Designing a minibinder for phytanoyl-CoA dioxygenase

The target is phytanoyl-CoA dioxygenase (PhyH) from Bacillaceae.

Target sequence: MIKDHNFKERDVELFQLNGHRLIRMLVEQEAIQQLRFEIHDVINALEEDYLSQYERDDFGKNFLEVTNLWTYSSYIRKFVTSKPLANIAARLLGVPAVRLHYDCIFFKEANGNATPWHQDQISWPLDTNKTITAWIPLHDMPSSVGSLNFMSGSHVNQETKIRKAIRQGFKEINYGALQVGDVTFHNGWTFHSANANVLSHRREAFAITYYEDGAKIIQLPPDRYHPSFYKFFPEVEVGSRAISKLNPLL

Starting binder sequence: MVGIRYRNYEDQLEYLEKEAKEVAKEIADLIAEMAENRLERAENGGDDEDDEEEEERLERILEALIRLFEREAKMMVQVAEAMERRKRQ

Backbone model:
Amino acid sequence: MIKDHNFKERDVELFQLNGHRLIRMLVEQEAIQQLRFEIHDVINALEEDYLSQYERDDFGKNFLEVTNLWTYSSYIRKFVTSKPLANIAARLLGVPAVRLHYDCIFFKEANGNATPWHQDQISWPLDTNKTITAWIPLHDMPSSVGSLNFMSGSHVNQETKIRKAIRQGFKEINYGALQVGDVTFHNGWTFHSANANVLSHRREAFAITYYEDGAKIIQLPPDRYHPSFYKFFPEVEVGSRAISKLNPLL
Amino acid sequence: MVGIRYRNYEDQLEYLEKEAKEVAKEIADLIAEMAENRLERAENGGDDEDDEEEEERLERILEALIRLFEREAKMMVQVAEAMERRKRQ
């Protein structure tokens, strides 16, 4: 499943310096083909039960985010709890171990809009900056779509305004074309964005987010608070270690 | 946790509009700074290597801010077009 021989110590150094890294052919292509199939099965079942109950505007029809697909599929569970992949996440962060935060599928329909610059960590109620997301294309992505865009080094000082990060001289990077099996990683504080989907078909990417073991839940201030992000830690109180049935130690 | 997230166009447009205004101000301020630096060099009789490197750095930052503004403006137009289509339905 994981070709961890394609992961190098240089990847650790560059991830820690830049807050992002591409590792080519890290996942077996057949494993991604099966992952995509399982994700589609889960989403189709959810559309019959849940998505049909929602009124959606054109934006919602063009961009879909669904979290924790692993709770519906034994294959997706095996994939997101993969010890080789979790070990790479831990090594990139420079920590002894990580816990599963959540997974997420991103469907951007043909002609779907660009995603603005943002930081994932803004809304995460964790007391650590040792957080990381693996972003996994489910199909080949030509250079016209490319990878996520990343602001190199933007993770180090927790600057929350993209214009100020640019003013400090942080550089924008897009890795260009991606193929099935490639994985990008980014720190939760790294500014990133996504291009518009200029393809004639849906752009599909799967993300797995991890955090260092030992992190605690914090109370976010009102301007960052969103109750749905606390639901990734069911029955865990503020001040407690972020450990729940949804966050296995990997 | 299982979740399905959607963002409404009104909140997205408000965010983009505020951010784009702030980016435009940053661009204007940087242009003014670069203009003042060039006038100061002309008054002091020349360039040195450090002044040339600083000007190049500021030019790269300016280009990056302009790209950010263009990206945000394009997104605003796309959101406005989507809202227009919604009203026609």
């Amino acid at each position: 499943m994981i070709k961890d021989h394609n992961f190098k110590e240089r990847d650790v150094e560059l991830f820690q310096l830049n807050g992002h890294r591409l590792i080519r052919m890290l996942v077996e292509q057949e494993a991604i083909q099966q992952l995509r199939f399982e994700i589609h099965d889960v989403i189709n079942a959810l559309e019959e039960d849940y998505l049909s109950q929602y009124e959606r505007d054109d934006f919602g029809k063009n961009f879909l985010e669904v979290t924790n697909l692993w709770t519906y599929s034994s294959y997706i569970r095996k994939f997101v709890t993969s010890k080789p992949l979790a070990n790479i996440a831990a090594r990139l962060l420079g920590v002894p171990a990580v816990r599963l935060h959540y997974d997420c599928i991103f469907f951007k329909e043909a002609n779907g809009n660009a995603t603005p610059w943002h930081q994932d960590q803004i809304s995460w109620p964790l007391d650590t900056n040792k957080t990381i997301t693996a972003w996994i294309p489910l199909h080949d992505m030509p250079s016209s779509v490319g990878s996520l865009n990343f602001m190199s080094g933007s993770h180090v000082n927790q600057e929350t305004k993209i214009r100020k990060a640019i003013r400090q001289g942080f550089k924008e990077i897009n890795y260009g074309a991606l193929q099935v099996g490639d994985v990008t990683f980014h720190n939760g504080w790294t500014f990133h964005s996504a291009n518009a989907n200029v393809l004639s078909h849906r752009r599909e990417a799967f993300a797995i987010t991890y955090y260092e073991d030992g992190a605690k839940i914090i109370q976010l201030p009102p301007d960052r608070y969103h109750p749905s992000f606390y639901k990734f830690f069911p029955e865990v109180e503020v001040g407690s270690r972020a450990i729940s049935k949804l966050n296995p130690l990997l | 946790m299982v979740g399905i997230r959607y963002r409404n166009y009104e909140d997205q447009l408000e965010y983009l509009e505020k951010e784009a205004k702030e980016v435009a101000k940053e661009i204007a301020d940087l242009i003014a700074e670069m203009a003042e630096n060039r006038l100061e060099r002309a008054e002091n009789g020349g360039d040195d290597e450090d002044d040339e490197e600083e000007e190049e750095r500021l030019e790269r930052i300016l280009e990056a801010l302009i790209r950010l503004f263009e990206r945000e403006a394009k997104m605003m137009v796309q959101v406005a077009e989507a809202m227009e289509r919604r009203k026609r339905q």

All complexes here are computer models, and every binding outcome is a prediction drawn from them, not a measurement.

What do the mutations L58F and L65H do to the starting binder, the first parent? They are predicted to impair binding severely, so the parent stays. On the binder's second helix, L58 only grazes target R167, while L65 rests against target R163 and I166. The candidate cannot be placed reliably, but a polar histidine plausibly suits that greasy contact less well than leucine.

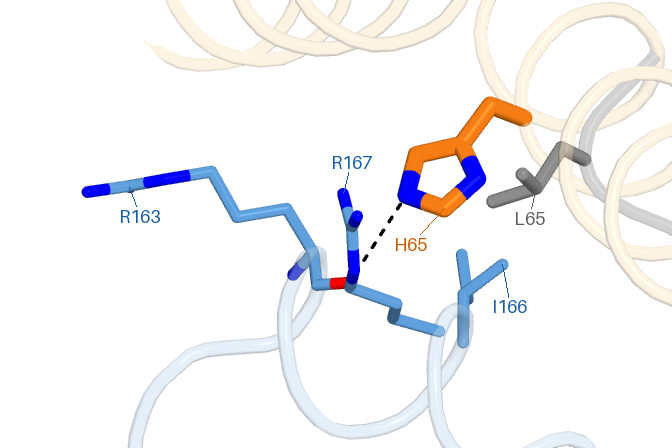
L65H near target R163, I166 and R167, with the old side chain gray, the new one orange and target residues blue. Each close-up shows one of several predicted models, with close polar atoms joined by dashes; only those that persist from model to model count as bonds in the text.

How does the parent respond to I4M and E26R? Predicted affinity decreases sharply, and no dependable complex emerges. Binder I4, in the opening loop, touches target L51 and V66, and E26, on the first helix, forms a salt bridge with target R167. Arginine there would replace attraction with repulsion, a likely but unproven cause.

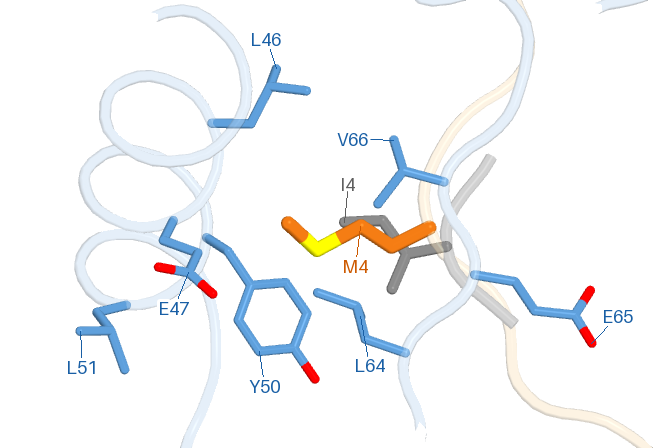
I4M among target residues including L51 and V66.

What follows from R71Y with Q78L? The pair is predicted to be very damaging, leaving the binder's placement uncertain. On the second helix, R71 hydrogen-bonds to target S193 and the backbone of target T115 and A194, while Q78 lies against target N113. Tyrosine probably cannot reproduce arginine's spread of hydrogen bonds.

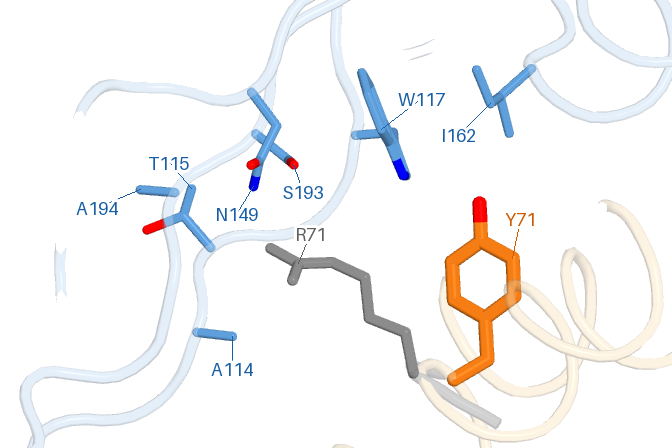
R71Y, laid onto the parent's pose, near target T115, S193 and A194.

What is the effect of Y6H and Q89Y? Predicted binding is essentially unchanged, and the parent is retained. Binder loop residue 6 trades target R56, G60 and L64 for target Y54. Terminal residue 89 gives up a faint contact with target D58, and binder R86 loses its salt bridge to target D57. These contacts appear negotiable.

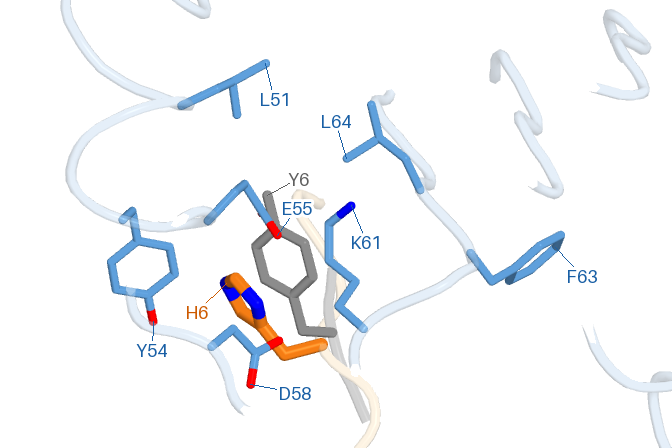
Y6H near target Y54 and L64.

How does a candidate with R5Y and L68M fare? Predicted binding is greatly reduced, with no trustworthy binding mode. In the parent, loop residue R5 pairs with target E65, and L68 on the second helix nestles against target I162, R163 and I166. Either the lost charge or the altered hydrophobic shape could be responsible.

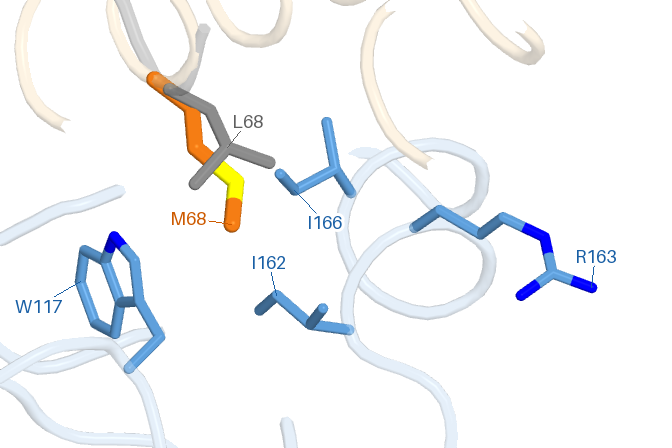
L68M beside target W117, I162, R163 and I166.

What happens with E26L and I61N? They are predicted to impair binding heavily, and the model again finds no convincing arrangement. Leucine cannot keep binder E26's salt bridge to target R167. Asparagine puts a polar group where I61, on the second helix, covers target I166, R167 and G169. Both mutations plausibly weaken the grip on this target helix.

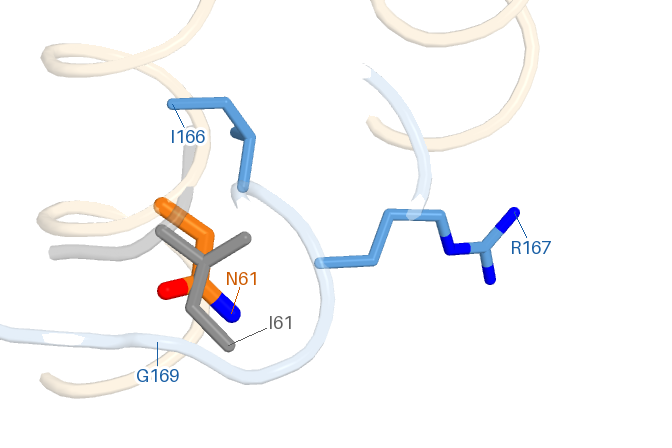
I61N beside target I166, R167 and G169.

What do Q78H and R86Q bring? Predicted affinity increases, and this candidate becomes the parent. Binder H78 still meets target N113 and adds a hydrogen bond to the backbone of target N111. Q86 surrenders the salt bridge to target D57 and leans on target D58. Binder Y15 now reaches target P116 and binder M75 engages target N113, although binder Y9 loses its hydrogen bond to target F59. A closer fit along the target loop from N111 to P116 may explain the gain.

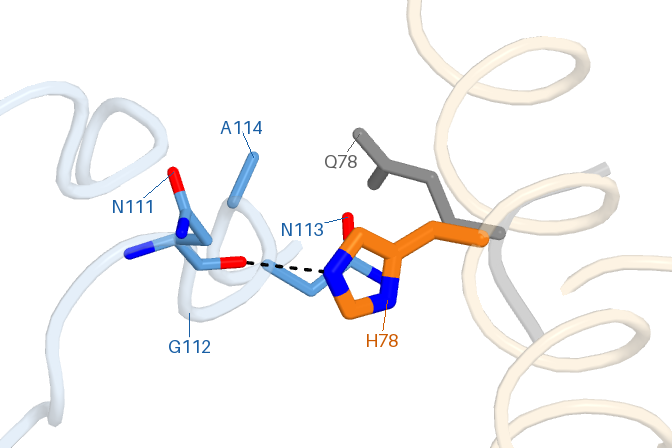
Q78H beside target N111, G112, N113 and A114.

How do E19D and Q86L affect this parent? Predicted binding is reduced, so neither is kept. On the first helix, E19 forms a salt bridge with target R163, whereas the shorter D19 merely brushes target I162. Binder residue 86 moves from target D58 to F59 as the binder repositions. Keeping the charge may not suffice without glutamate's reach.

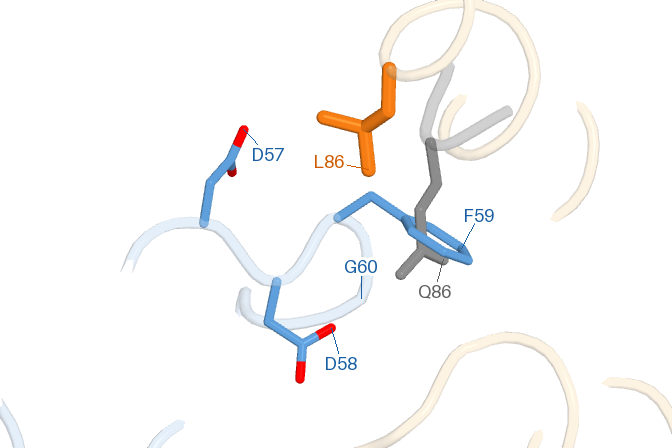
Q86L near target D57, D58, F59 and G60.

What comes of V2N together with H78Q? The combination is predicted to be damaging. Binder residue 2 makes only glancing contacts before and after, including with target H118 and D120. Returning to Q78 removes the hydrogen bond to target N111, the binder moves, and its Y15 leaves target P116. This is consistent with histidine helping at 78, though V2N may contribute.

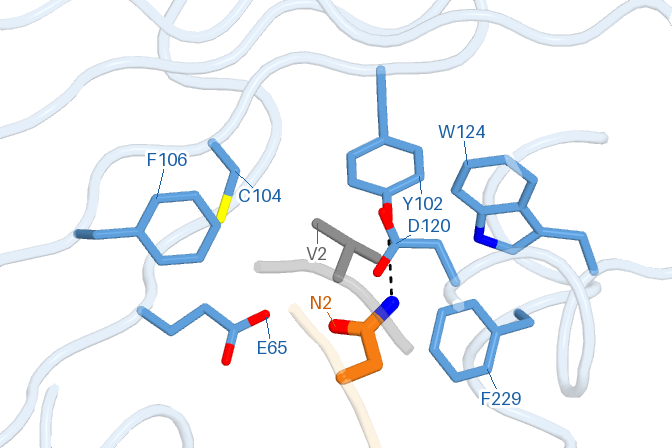
V2N among target residues including E65, D120 and F229.

Where do R5N and E26A leave the binder? Predicted affinity decreases. Binder N5 makes a backbone hydrogen bond with target E65 but lacks arginine's salt bridge to it and contact with target F229. Binder A26 forfeits the salt bridge to target R167. New contacts along the binder's opening loop apparently do not repay the lost charge pairing.

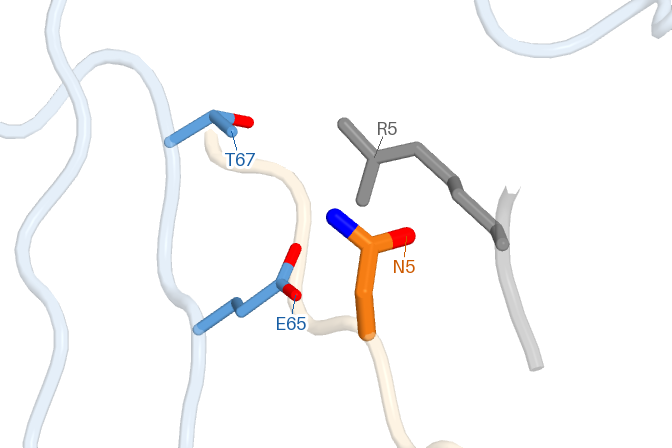
R5N near target E65 and T67, with the parent laid onto the new pose.

What if Y9F and Y15F remove two hydroxyl groups from the first helix? Predicted binding is sharply reduced, and the binder settles differently. Y9 hydrogen-bonds to target N62 and the backbone of target D58, and lies against target D58 and F59, whereas F9 scarcely reaches D58. Binder F15 loses tyrosine's contact with target P116. This candidate cannot show which loss matters more.

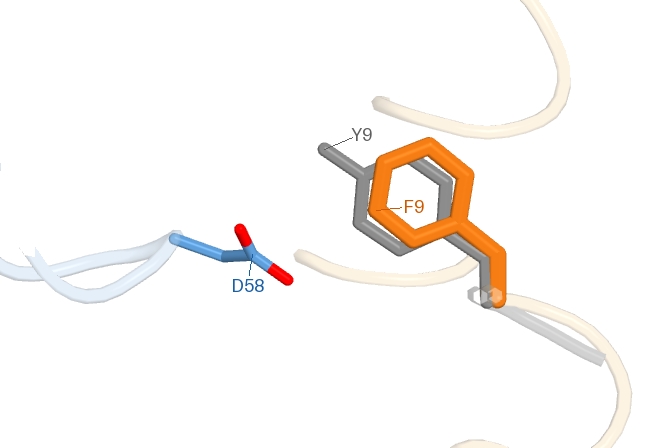
Y9F near target D58, with the parent laid onto the new pose.

What is the result of V2A and M75Q? They are predicted to impair binding. Binder A2 gains backbone hydrogen bonds to target D120 and S123 and fits against target W124 and F229. However, where M75 on the second helix spans target N113, A114 and P116, glutamine only skims P116, and the binder is displaced. Methionine's flexible, nonpolar chain probably suits this loop better.

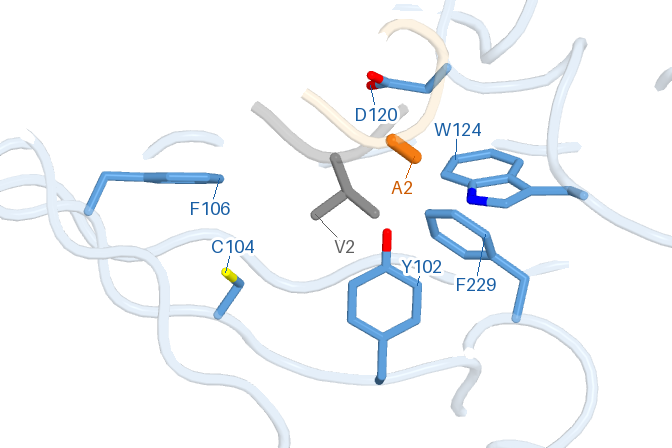
V2A among target residues including D120, W124 and F229.

And if M75Q is paired with H78Q? Predicted affinity decreases, and the parent stands. Binder Q75 again keeps only a light touch on target P116, while Q78 hydrogen-bonds to target N113 in place of N111. The binder moves, its Y15 leaves target P116 and its R71 releases target S193. Positions 75 and 78 may therefore help seat the surrounding contacts.

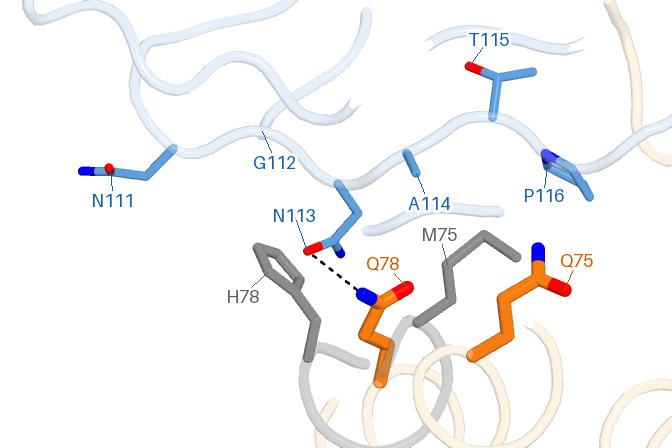
M75Q and H78Q along the target loop from N111 to P116.

What do Y6F and V23T accomplish? They are predicted to be advantageous, and both pass into a new parent. Binder F6 settles against target F59, which tyrosine only grazed in the previous parent. On the first helix, T23 turns valine's faint contact with target R163 into a hydrogen bond. Binder E19 adds a backbone-mediated hydrogen bond to R163, and binder E72 a salt bridge. A richer polar network around this arginine and better aromatic contact could both contribute.

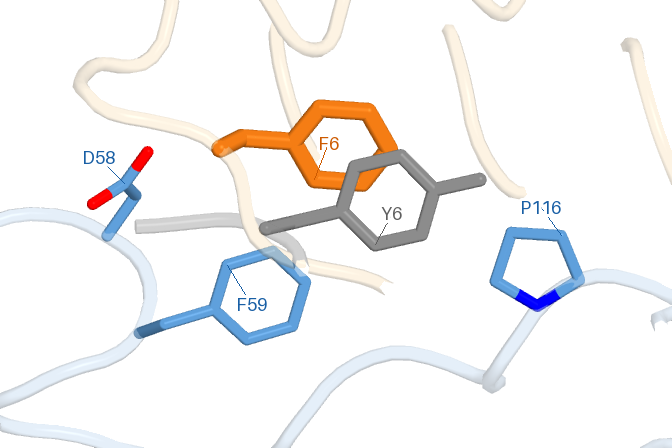
Y6F near target D58, F59 and P116.

How does this parent take R7Q and R71I? Predicted affinity decreases steeply, and no reliable complex is found. Binder loop residue R7 hardly contacts target R56, whereas R71 hydrogen-bonds to target T115, S193, A194 and N195. Isoleucine's side chain cannot make such bonds, so it is the likelier cause.

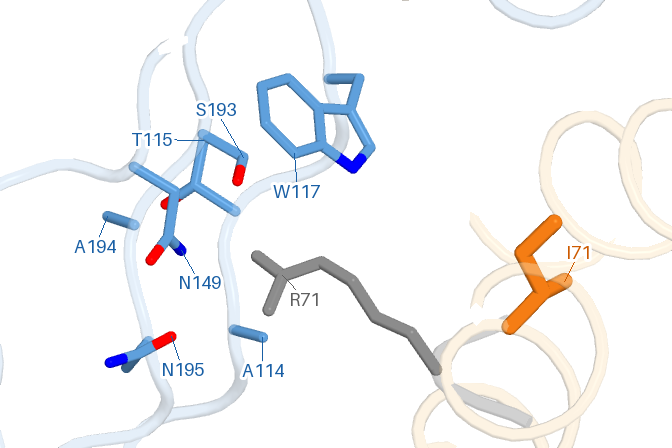
R71I, laid onto the parent's pose, near target T115, S193, A194 and N195.

What about Y9W with R71Q? Predicted binding is greatly reduced. Binder W9 touches target D58 and F59 but lacks tyrosine's hydrogen bond. Binder Q71, although polar, loses arginine's network and simply rests on target P116 in a rearranged complex. Along with the tyrosine and isoleucine candidates, this suggests that position 71 needs arginine's length and hydrogen-bond donors, though it is never mutated alone.

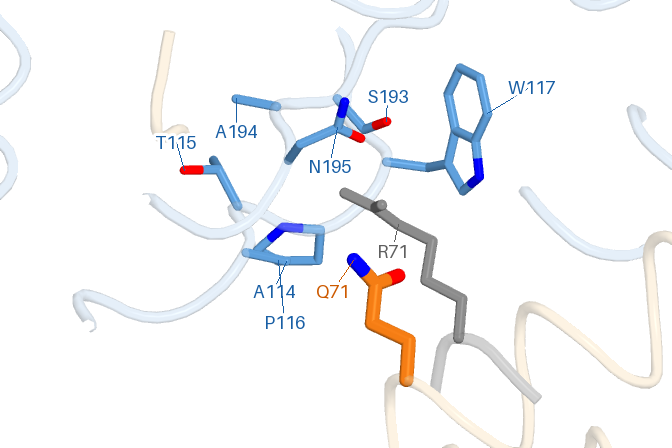
R71Q near target T115, P116, S193, A194 and N195.

What changes with T23V and V79L? They are predicted to impair binding and are not kept. Binder residue 79, on the second helix, is only marginally in contact with target N113 either way. V23 touches target R163 without hydrogen-bonding to it, and the bonds that binder E19 and E72 had gained there disappear. Since valine and threonine are similar in size, the hydroxyl probably matters.

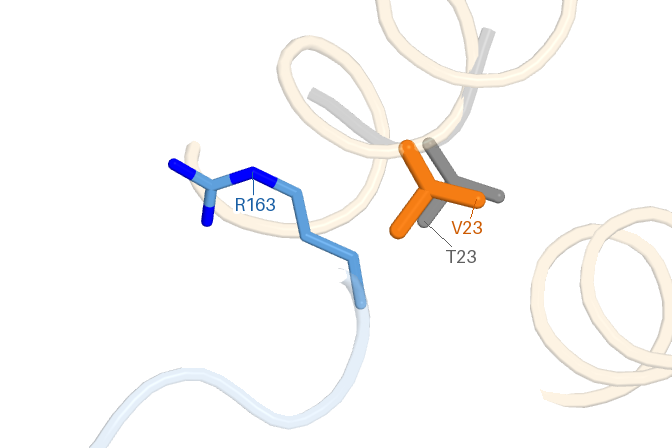
T23V beside target R163.

How does Y9F behave alongside Q86R? The pair is predicted to be tolerated, with no clear gain, so the parent remains. Binder F9 stays against target D58 without its hydrogen bond, while R86 forms a salt bridge to D58 where glutamine had no lasting contact. The hydroxyl at 9 is thus dispensable here. Either R86 compensates, or Y15F accounts for much of the earlier decline.

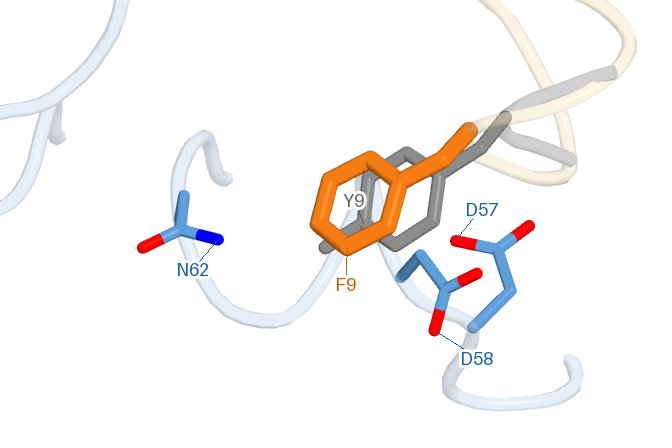
Y9F near target D57, D58 and N62.

The best design carries Y6F, V23T, Q78H and R86Q, and its predicted binding is much improved over the start, with a confidently modeled interface.

Final binder sequence: MVGIRFRNYEDQLEYLEKEAKETAKEIADLIAEMAENRLERAENGGDDEDDEEEEERLERILEALIRLFEREAKMMVHVAEAMERQKRQ

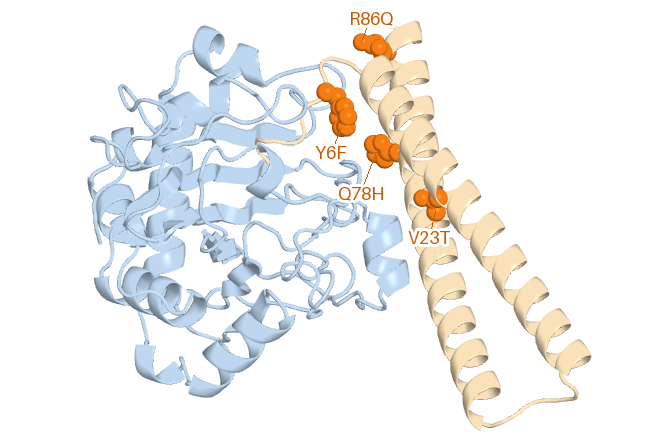
The final complex, with the target pale blue, the binder pale orange and the side chains that differ from the start as orange spheres.

Because the mutations come in pairs, preferences at single positions are inferences. Around target R163 and R167, the predictions favor acidic and hydrogen-bonding partners: binder E19, E22, T23, E26, E33 and E72. Beside these, hydrophobic binder I61, L65 and L68 cover target I162 and I166. Along the target loop from N111 to P116, they favor binder Y15, M75 and H78, with R71 tying that loop to target S193, A194 and N195. Aromatic residues at binder 6 and 9 suit target F59 and D58, and arginine at binder 5 appears worth keeping, while position 86 accepts glutamine or arginine.

The predictions argue against replacing binder R71, shortening E19, removing or reversing the charge at 26, and putting polar side chains at 61, 65 or 75.